The target is a PIK helical domain-containing protein from Sauria.

Target sequence: MSVIEEHANWIISREQGFNYNHAGLSNRIARDNELRDNDKEQLRAICTRDPLSEITEQEKDFLWSHRHYCVSMPEILPKLLLSVKWNSRDEVAQMYCLIKDWPQIRPEQAMELLDCNYPDPMVRAFAIRCLEKYLTDDKLSQYLIQLVQVLRSV

Starting binder: MKDLKEIKKELKDSLDKLDKGEVDVEDLEKALKKVVFYLLLNFPPDDDPDIFEEIIETLLELFKALEKRKKKEEDDKDDRDDD

The two are predicted to dock like this:
């Protein structure tokens, strides 16, 4: 089953269960999956922002509410991960489902996910798996000293 | 499933062989990449942090020596055909 198909099935199953239990739900809930062109542009703007720039709580809520669309913009993952409430079992479980089928990211971003701002073990394992796919790439050779230094932060 | 003492010994042996020119640079680099990812993915337990730090230091020394060796070999190829 493809990553896109599995993600779509999860969304459909959740919406069917939600509608099943809450017939006549508010227009706000019924429109949660609607994504306007302005929303896509705002997501892109957040995605291209400097990795060290702080994300406001409003922006974190915005990112999390649009997390299913973020799969189509894989490079936004670092920002989305900072938006997760890591003390919420529900949000962590949902993020793990997204990580399980997340597209491969570039080595530069995988290295970002290995720093202290991303302490979750599942996130670190994803980043390492992304880098491992470049093992025979000459580009990866330039990251090897940095990767050895990552061993010290464990 | 190697223990840290065995890994340390193998890395130090590899460094000695590299210093003596007794190892193929490309083969050693490939093996070292596998060691780094093995350590990253298997995250060794905290039972001997001194040995783990020695492994890190030896890996850094190996990668720096490999980089110098690759540069030297490139320079030697350019100079070999003066005759």
């Amino acid at each position: 089953m493809s990553v896109i198909e599995e993600h779509a099935n999860w969304i459909i199953s959740r919406e069917q269960g939600f509608n099943y239990n809450h017939a006549g739900l508010s227009n706000r809930i019924a429109r949660d999956n609607e994504l306007r062109d302005n929303d896509k542009e705002q997501l892109r703007a957040i995605c291209t922002r400097d990795p060290l720039s702080e994300i406001t709580e409003q922006e974190k809520d915005f990112l999390w509410s649009h997390r299913h669309y973020c799969v189509s913009m894989p490079e936004i993952l670092p920002k989305l991960l900072l938006s997760v409430k890591w003390n919420s079992r529900d949000e962590v479980a949902q993020m793990y489902c997204l990580i399980k089928d997340w597209p491969q990211i570039r080595p530069e971003q995988a290295m970002e996910l290995l720093d202290c701002n991303y302490p979750d073990p599942m996130v670190r394992a994803f980043a390492i798996r992304c880098l491992e796919k470049y093992l025979t790439d000459d580009k990866l050779s330039q990251y090897l000293i940095q990767l050895v230094q990552v061993l010290r932060s464990v | 499933m190697k223990d840290l003492k065995e890994i340390k010994k193998e890395l130090k042996d590899s460094l000695d062989k590299l210093d003596k020119g007794e190892v193929d640079v490309e083969d050693l680099e490939k093996a070292l990449k596998k060691v780094v990812f093995y350590l990253l993915l298997n995250f060794p337990p905290d039972d001997d942090p001194d040995i783990f730090e020695e492994i890190i230091e030896t890996l850094l020394e190996l990668f720096k020596a490999l980089e110098k060796r690759k540069k030297k070999e490139e320079d030697d190829k350019d100079d070999r055909d003066d005759d």

Every structure and outcome here comes from computation, and none has been measured by experiment.

Is E29R/L39K/E57D/L59R a neutral change as far as binding goes?

Prediction: No, it is highly detrimental. The mutant finds no reliable pose. Binder L39 and L59 lay against target L151 and V148, so putting charges on these greasy contacts is a plausible cause, though no swap is tested alone. The starting design remains the baseline.

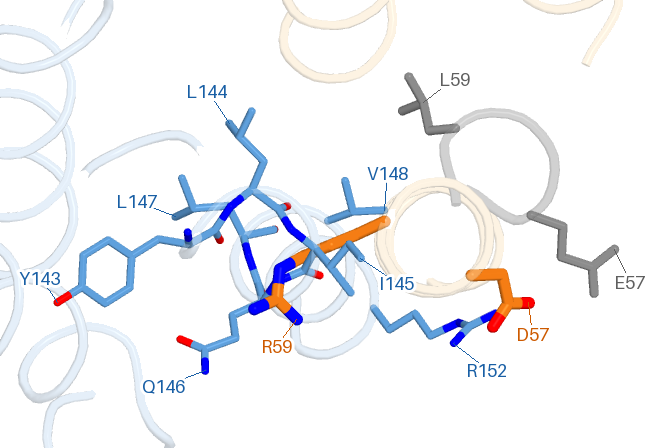
L59R and E57D placed on the baseline's pose near target V148 and R152, with old side chains gray, new ones orange and target residues blue. These views use one predicted model apiece and draw its polar contacts as dashes; only those that persist from model to model count as bonds in the text.

Does K33V/L41M/E53A/F63L disrupt the binder's association with the target?

Prediction: Yes, severely. On helix 2, valine cannot make K33's hydrogen bonds to target S141 and the L135 backbone. On helix 3, A53 gives up the salt bridge to target R152 and L63 no longer reaches V148. These losses may add up.

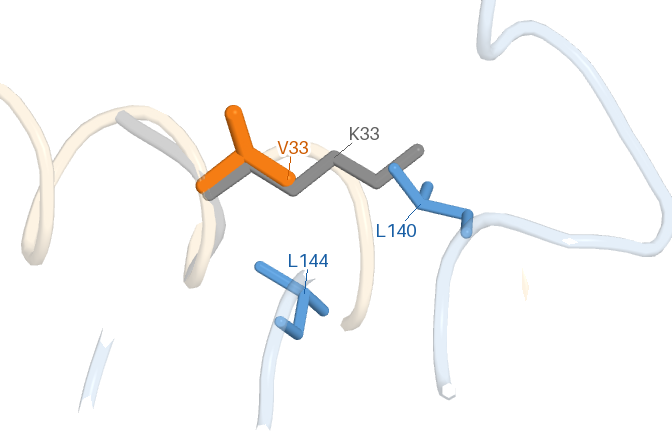
K33V beside target L140 and L144.

Can E29R/E53K/I56L/L60M be regarded as beneficial for engaging the target?

Prediction: No, it is very harmful. Binder L56 and M60 keep their predecessors' partners, but E53K replaces the salt bridge to target R152 with a like charge that makes no lasting contact. That may contribute, as may binder K33 slipping off target L135 and L144.

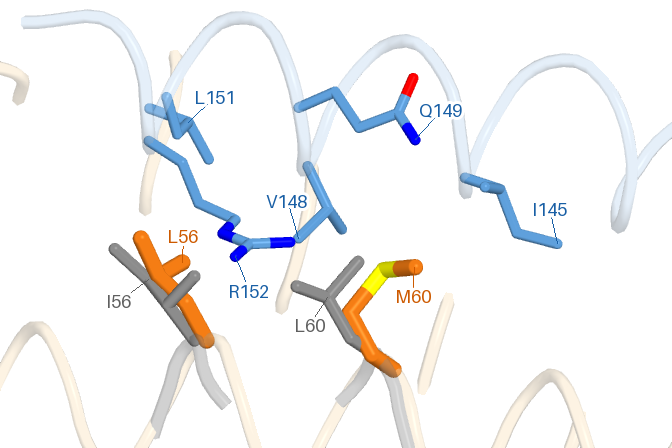
I56L and L60M with target I145, V148, L151 and R152.

Would E29Q/F37L/L59R hurt the binder's grip on the target?

Prediction: Yes, badly, and no dependable pose emerges. Binder F37 spread its ring across target I128, L131, E132, L135, L140 and L147, a patch that leucine probably fills less well. L59R is also present again, so the blame cannot be assigned.

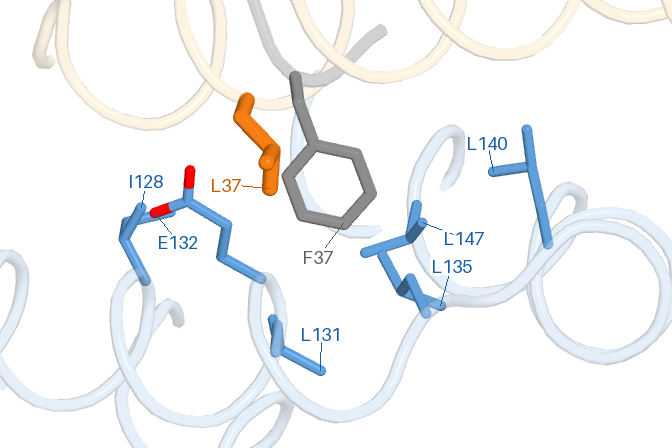
F37L among target I128, L131, L135 and L147.

True or false: E29Q/F52W/L60E would boost the binder's affinity.

Prediction: False; affinity drops sharply. Binder W52 keeps the contact with target L151. E60 gains a hydrogen bond to target Q149 and a salt bridge to R152, but leaves I145. The new polar bonds may not repay the cost of holding a charge against target V148.

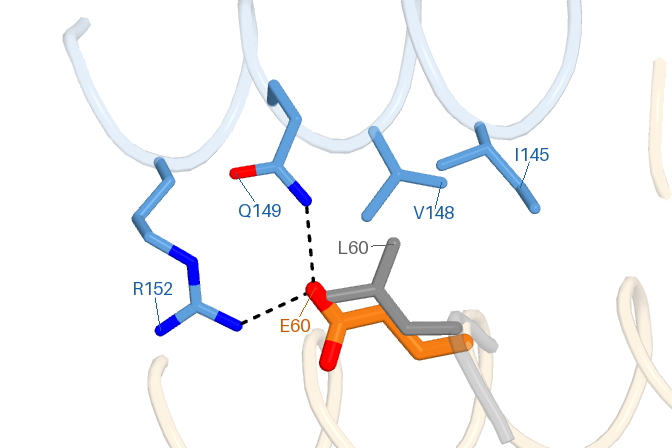
L60E with target I145, V148, Q149 and R152.

Is V36A/F52H/E53K/L60F neutral for binding?

Prediction: No, it is strongly detrimental, with no trustworthy pose. The swaps shrink a side chain near target L147, put a more polar ring by L151, reverse the charge facing R152 and add bulk over I145 and V148. Any of these could matter.

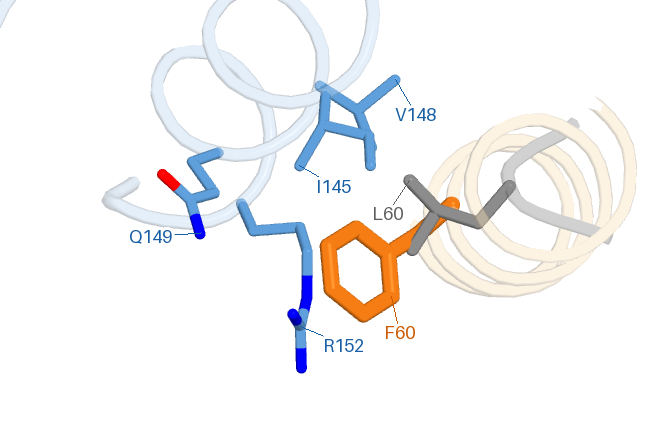
L60F beside target I145 and V148.

Does L40F/F43R/L60H/F63P disrupt association?

Prediction: No, association is about the same, and the baseline stays. Binder R43 and H60 only graze the target, and P63, a poor helix former, trades target L144 and V148 for I145. However, binder F40 reaches target L114 and V154 while leaving I128 and L147, and K30 finds a salt bridge to target D137. Gains may be offsetting losses.

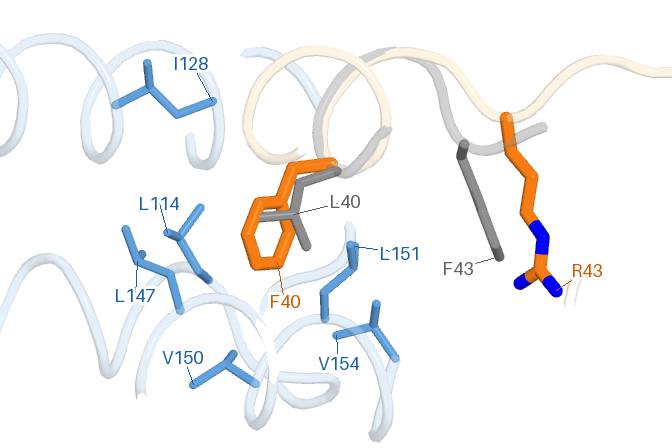
L40F and F43R near target L114, V150, L151 and V154.

Can V36I/L40F/F52W be regarded as beneficial?

Prediction: Yes, it is beneficial. Binder V36 only brushed the target, whereas I36 settles against L144, L147 and V148. F40 reaches target L114 and hydrogen-bonds through its backbone to R124, while W52 adds a hydrogen bond to the target's L151 backbone. Larger hydrophobic side chains seem to fill this surface better, though the three share the credit. This mutant becomes the baseline.

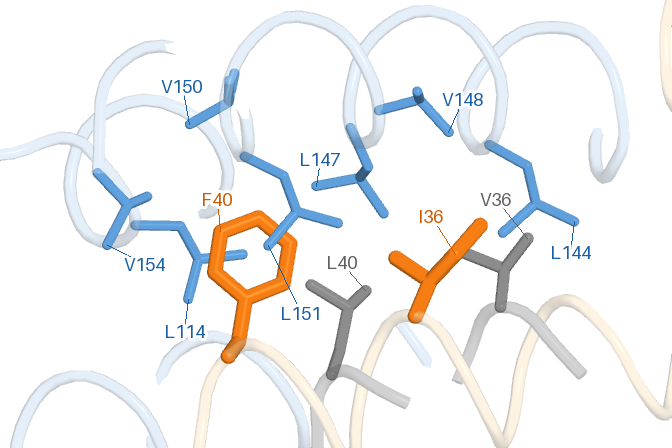
L40F and V36I with target L114, L144, L147, V148 and L151.

Would E26V/K33I/E57N/F63Y hurt the binder's grip?

Prediction: No, it would improve it. Binder K33 lay on target L140 and L144; I33 also reaches L135 and L147, putting a nonpolar side chain among leucines. Binder Y63 keeps target L144 and I145, V26 and N57 make only glancing contact, and K30 pairs with target D137. I33 is an appealing explanation, but is not isolated. All four swaps join the baseline.

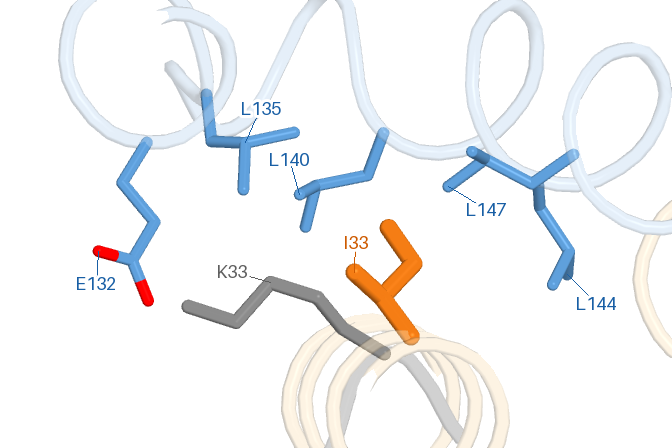
K33I among target L135, L140, L144 and L147.

True or false: E29Q/L32A/K34S would raise affinity.

Prediction: False; affinity stays roughly level. Binder Q29 still lies on target L140 and now hydrogen-bonds to S141, A32 still touches L144, and position 34 has no steady partner either way. These positions appear forgiving of such swaps, but the baseline is unchanged.

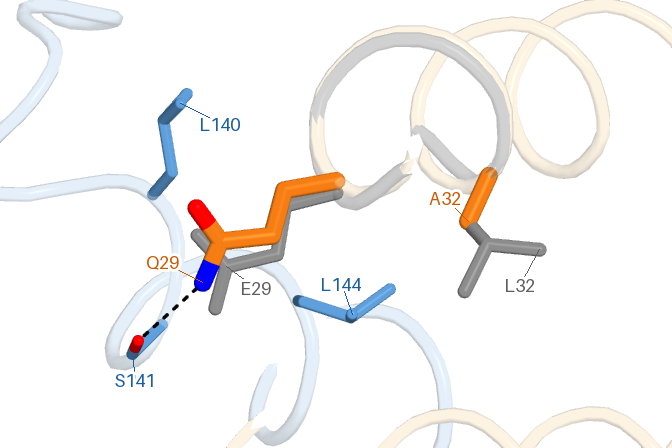
E29Q and L32A near target L140, S141 and L144.

Is K30Y/L32H/P45V a neutral change?

Prediction: No, it is very detrimental. Binder Y30 gains target L135 but turns the D137 salt bridge into a hydrogen bond, and binder F37 loses L135. H32 hardly reaches target L144, while V45 in the binder's loop picks up V154. The lost charge pair and the polar ring at 32 may outweigh the added packing.

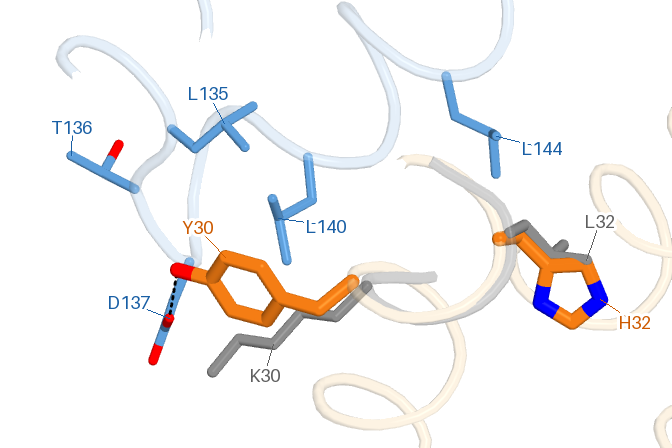
K30Y and L32H with target L135, D137, L140 and L144.

Does I33L/L41Y/L60Y disrupt association?

Prediction: Yes, greatly. Binder L33 loses target L144 and L147, suggesting that shape matters as well as greasiness. Y41 leaves target R124, A125 and I128 for R14. Y60 adds target I145 and R152, evidently without rescuing the mutant.

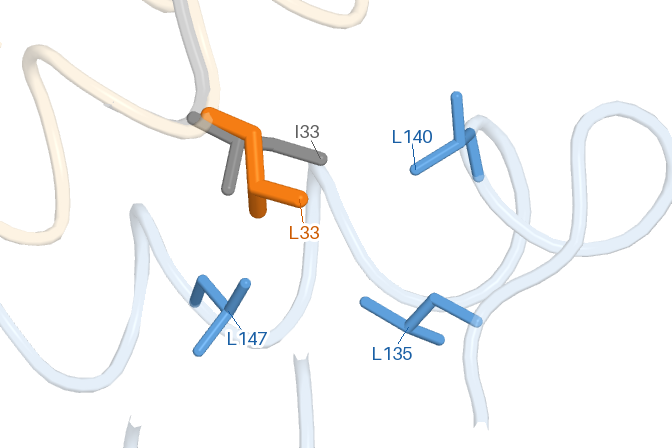
I33L near target L135, L140 and L147.

Can F40N/L59T/Y63I be regarded as beneficial?

Prediction: No, it is highly detrimental. Binder N40 hydrogen-bonds to target R124 and the L147 backbone, but gives up the ring's contacts with L114, V150 and V154. T59 and I63 keep their partners, so lost hydrophobic coverage at 40 is the likeliest reading.

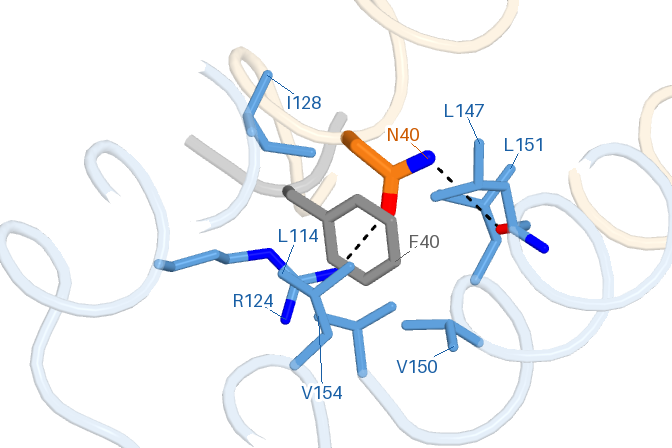
F40N with target L114, R124, L147, V150 and V154.

Would K30R/F37V/I56R/E67P hurt the binder's grip?

Prediction: Yes, it would weaken it greatly. Binder R30 preserves the salt bridge to target D137, but V37 retains only I128 of the ring's partners. R56 brings positive charge beside target R152, and P67 loses a hydrogen bond to S141. The pose shifts, taking binder L59 and L60 off target V148, perhaps because F37 had anchored it.

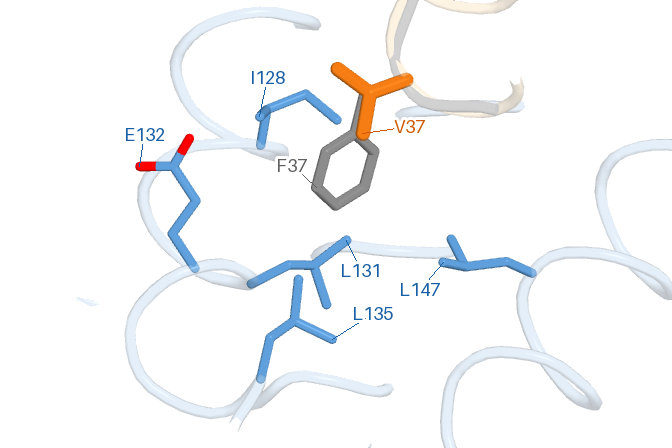
F37V among target I128, L131, L135 and L147.

True or false: N57S/L66K/K70Y would boost affinity.

Prediction: False; affinity falls steeply. Binder Y70 loses the hydrogen bond to target S141, while positions 57 and 66 had little contact to lose. On the other helix, binder I33 parts from target L135 and L140. The swapped residues' own contacts do not explain so large a drop.

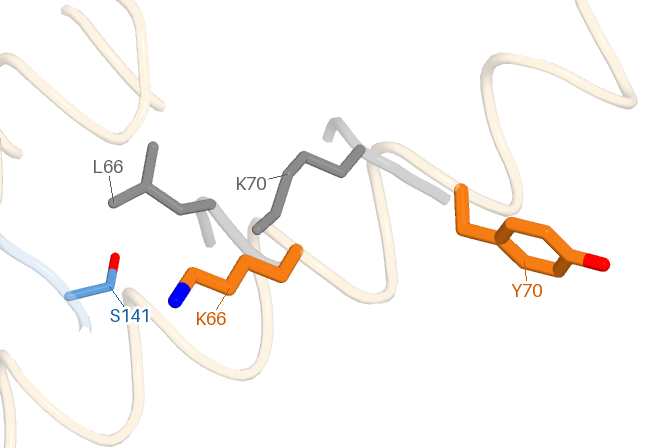
L66K and K70Y near target S141.

Is K30V/F37M/L39Y/L59H neutral as far as binding goes?

Prediction: No, it is severely detrimental, and no credible pose remains. The swaps remove the charge facing target D137 and the ring facing L131, and set bulkier, more polar groups against L151 and V148. Their effects cannot be separated.

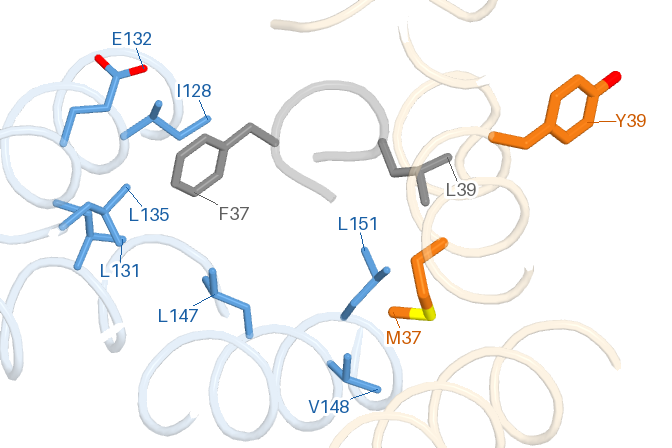
F37M and L39Y placed on the baseline's pose near target I128, L131, L147 and L151.

Does I56W/L60H/Y63E/L66Y disrupt association?

Prediction: Yes, heavily. Binder W56 keeps target R152 but loses L151, H60 leaves V148, and E63 leaves L144 and I145. Y66 gains only target S141. L60H appeared earlier in a neutral mutant, so the combined loss of packing along helix 3 is a better explanation than that swap alone.

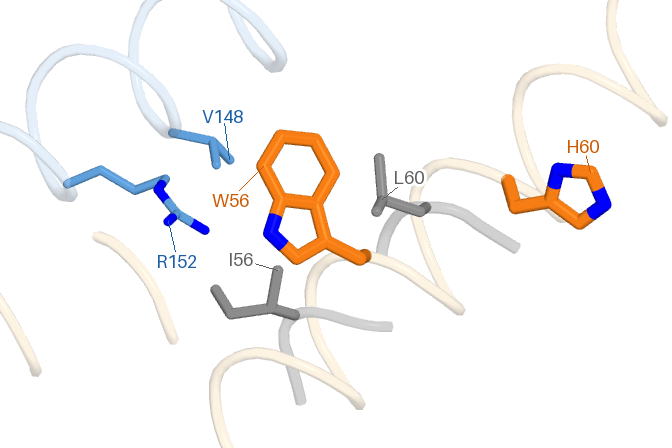
I56W and L60H near target V148 and R152.

Can I33M/P45N/L66R be regarded as beneficial?

Prediction: No, it is very harmful and leaves the pose unresolved. Binder P45 and L66 had little contact, so suspicion falls on flexible methionine replacing I33 among the target's leucines. A looser loop or the new charge near target L144 could also contribute.

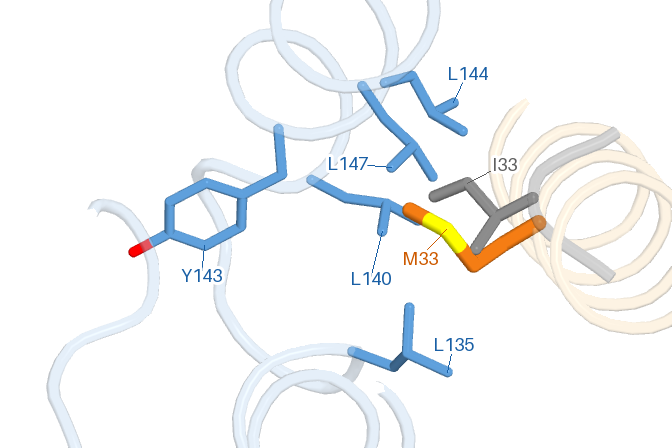
I33M among target L135, L140, L144 and L147.

Would E29A/L41D/L66V/K70R hurt the binder's grip?

Prediction: Yes, it would weaken it a great deal. Binder L41 rested on target R124, A125 and I128. D41 merely skims I128 and forms no salt bridge with R124, so it probably sacrifices packing for nothing. Binder A29 and R70 also loosen their hold on target S141, and V66 has no steady partner.

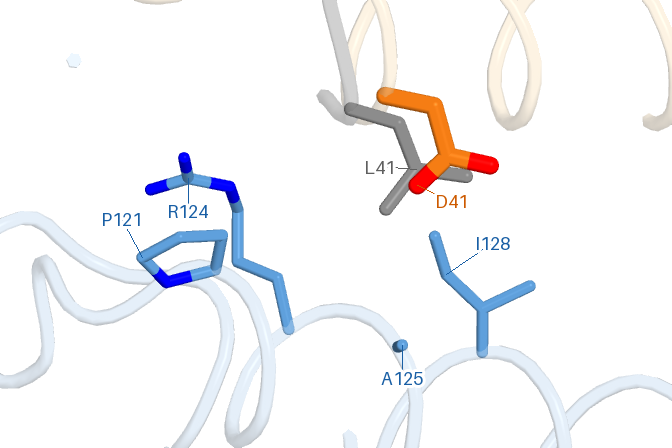
L41D with target P121, R124, A125 and I128.

The best design therefore carries E26V/K33I/V36I/L40F/F52W/E57N/F63Y. It is predicted to bind far better than the start, with a confidently modelled interface.

Final binder: MKDLKEIKKELKDSLDKLDKGEVDVVDLEKALIKVIFYLFLNFPPDDDPDIWEEIINTLLELYKALEKRKKKEEDDKDDRDDD

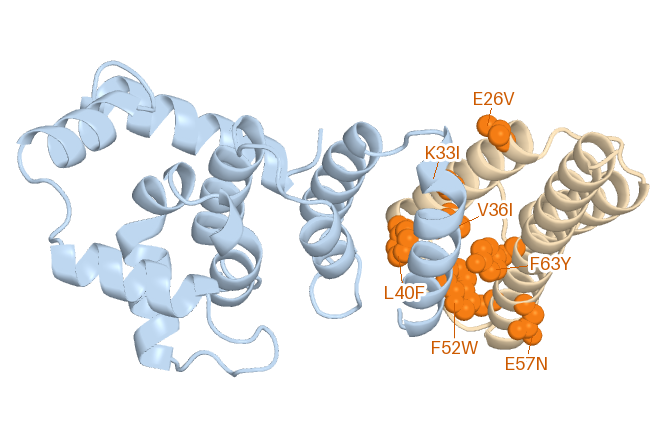
The final complex, with the target pale blue, the binder pale orange and the side chains that differ from the start as orange spheres.

What does this target want? The predictions favor close hydrophobic packing from two binder helices, although every lesson comes from swaps made in groups. On helix 2, they favor isoleucine at 33 and 36 against the target's leucines, including L147, and phenylalanine at 37 over target I128, L131 and L135. A second phenylalanine at 40 reaches target L114, V150 and V154, flanked by leucines at 39 and 41. On helix 3, W52, I56, L59, L60 and Y63 cover the target from L151 back to L144.

Polar groups are favored at the rim, with a positive residue at binder position 30 facing target D137, and binder E67 and K70 hydrogen-bonding to target S141. The predictions argue against putting charges on the hydrophobic face, replacing F37, trading I33 for another greasy shape, or giving up packing to gain a hydrogen bond.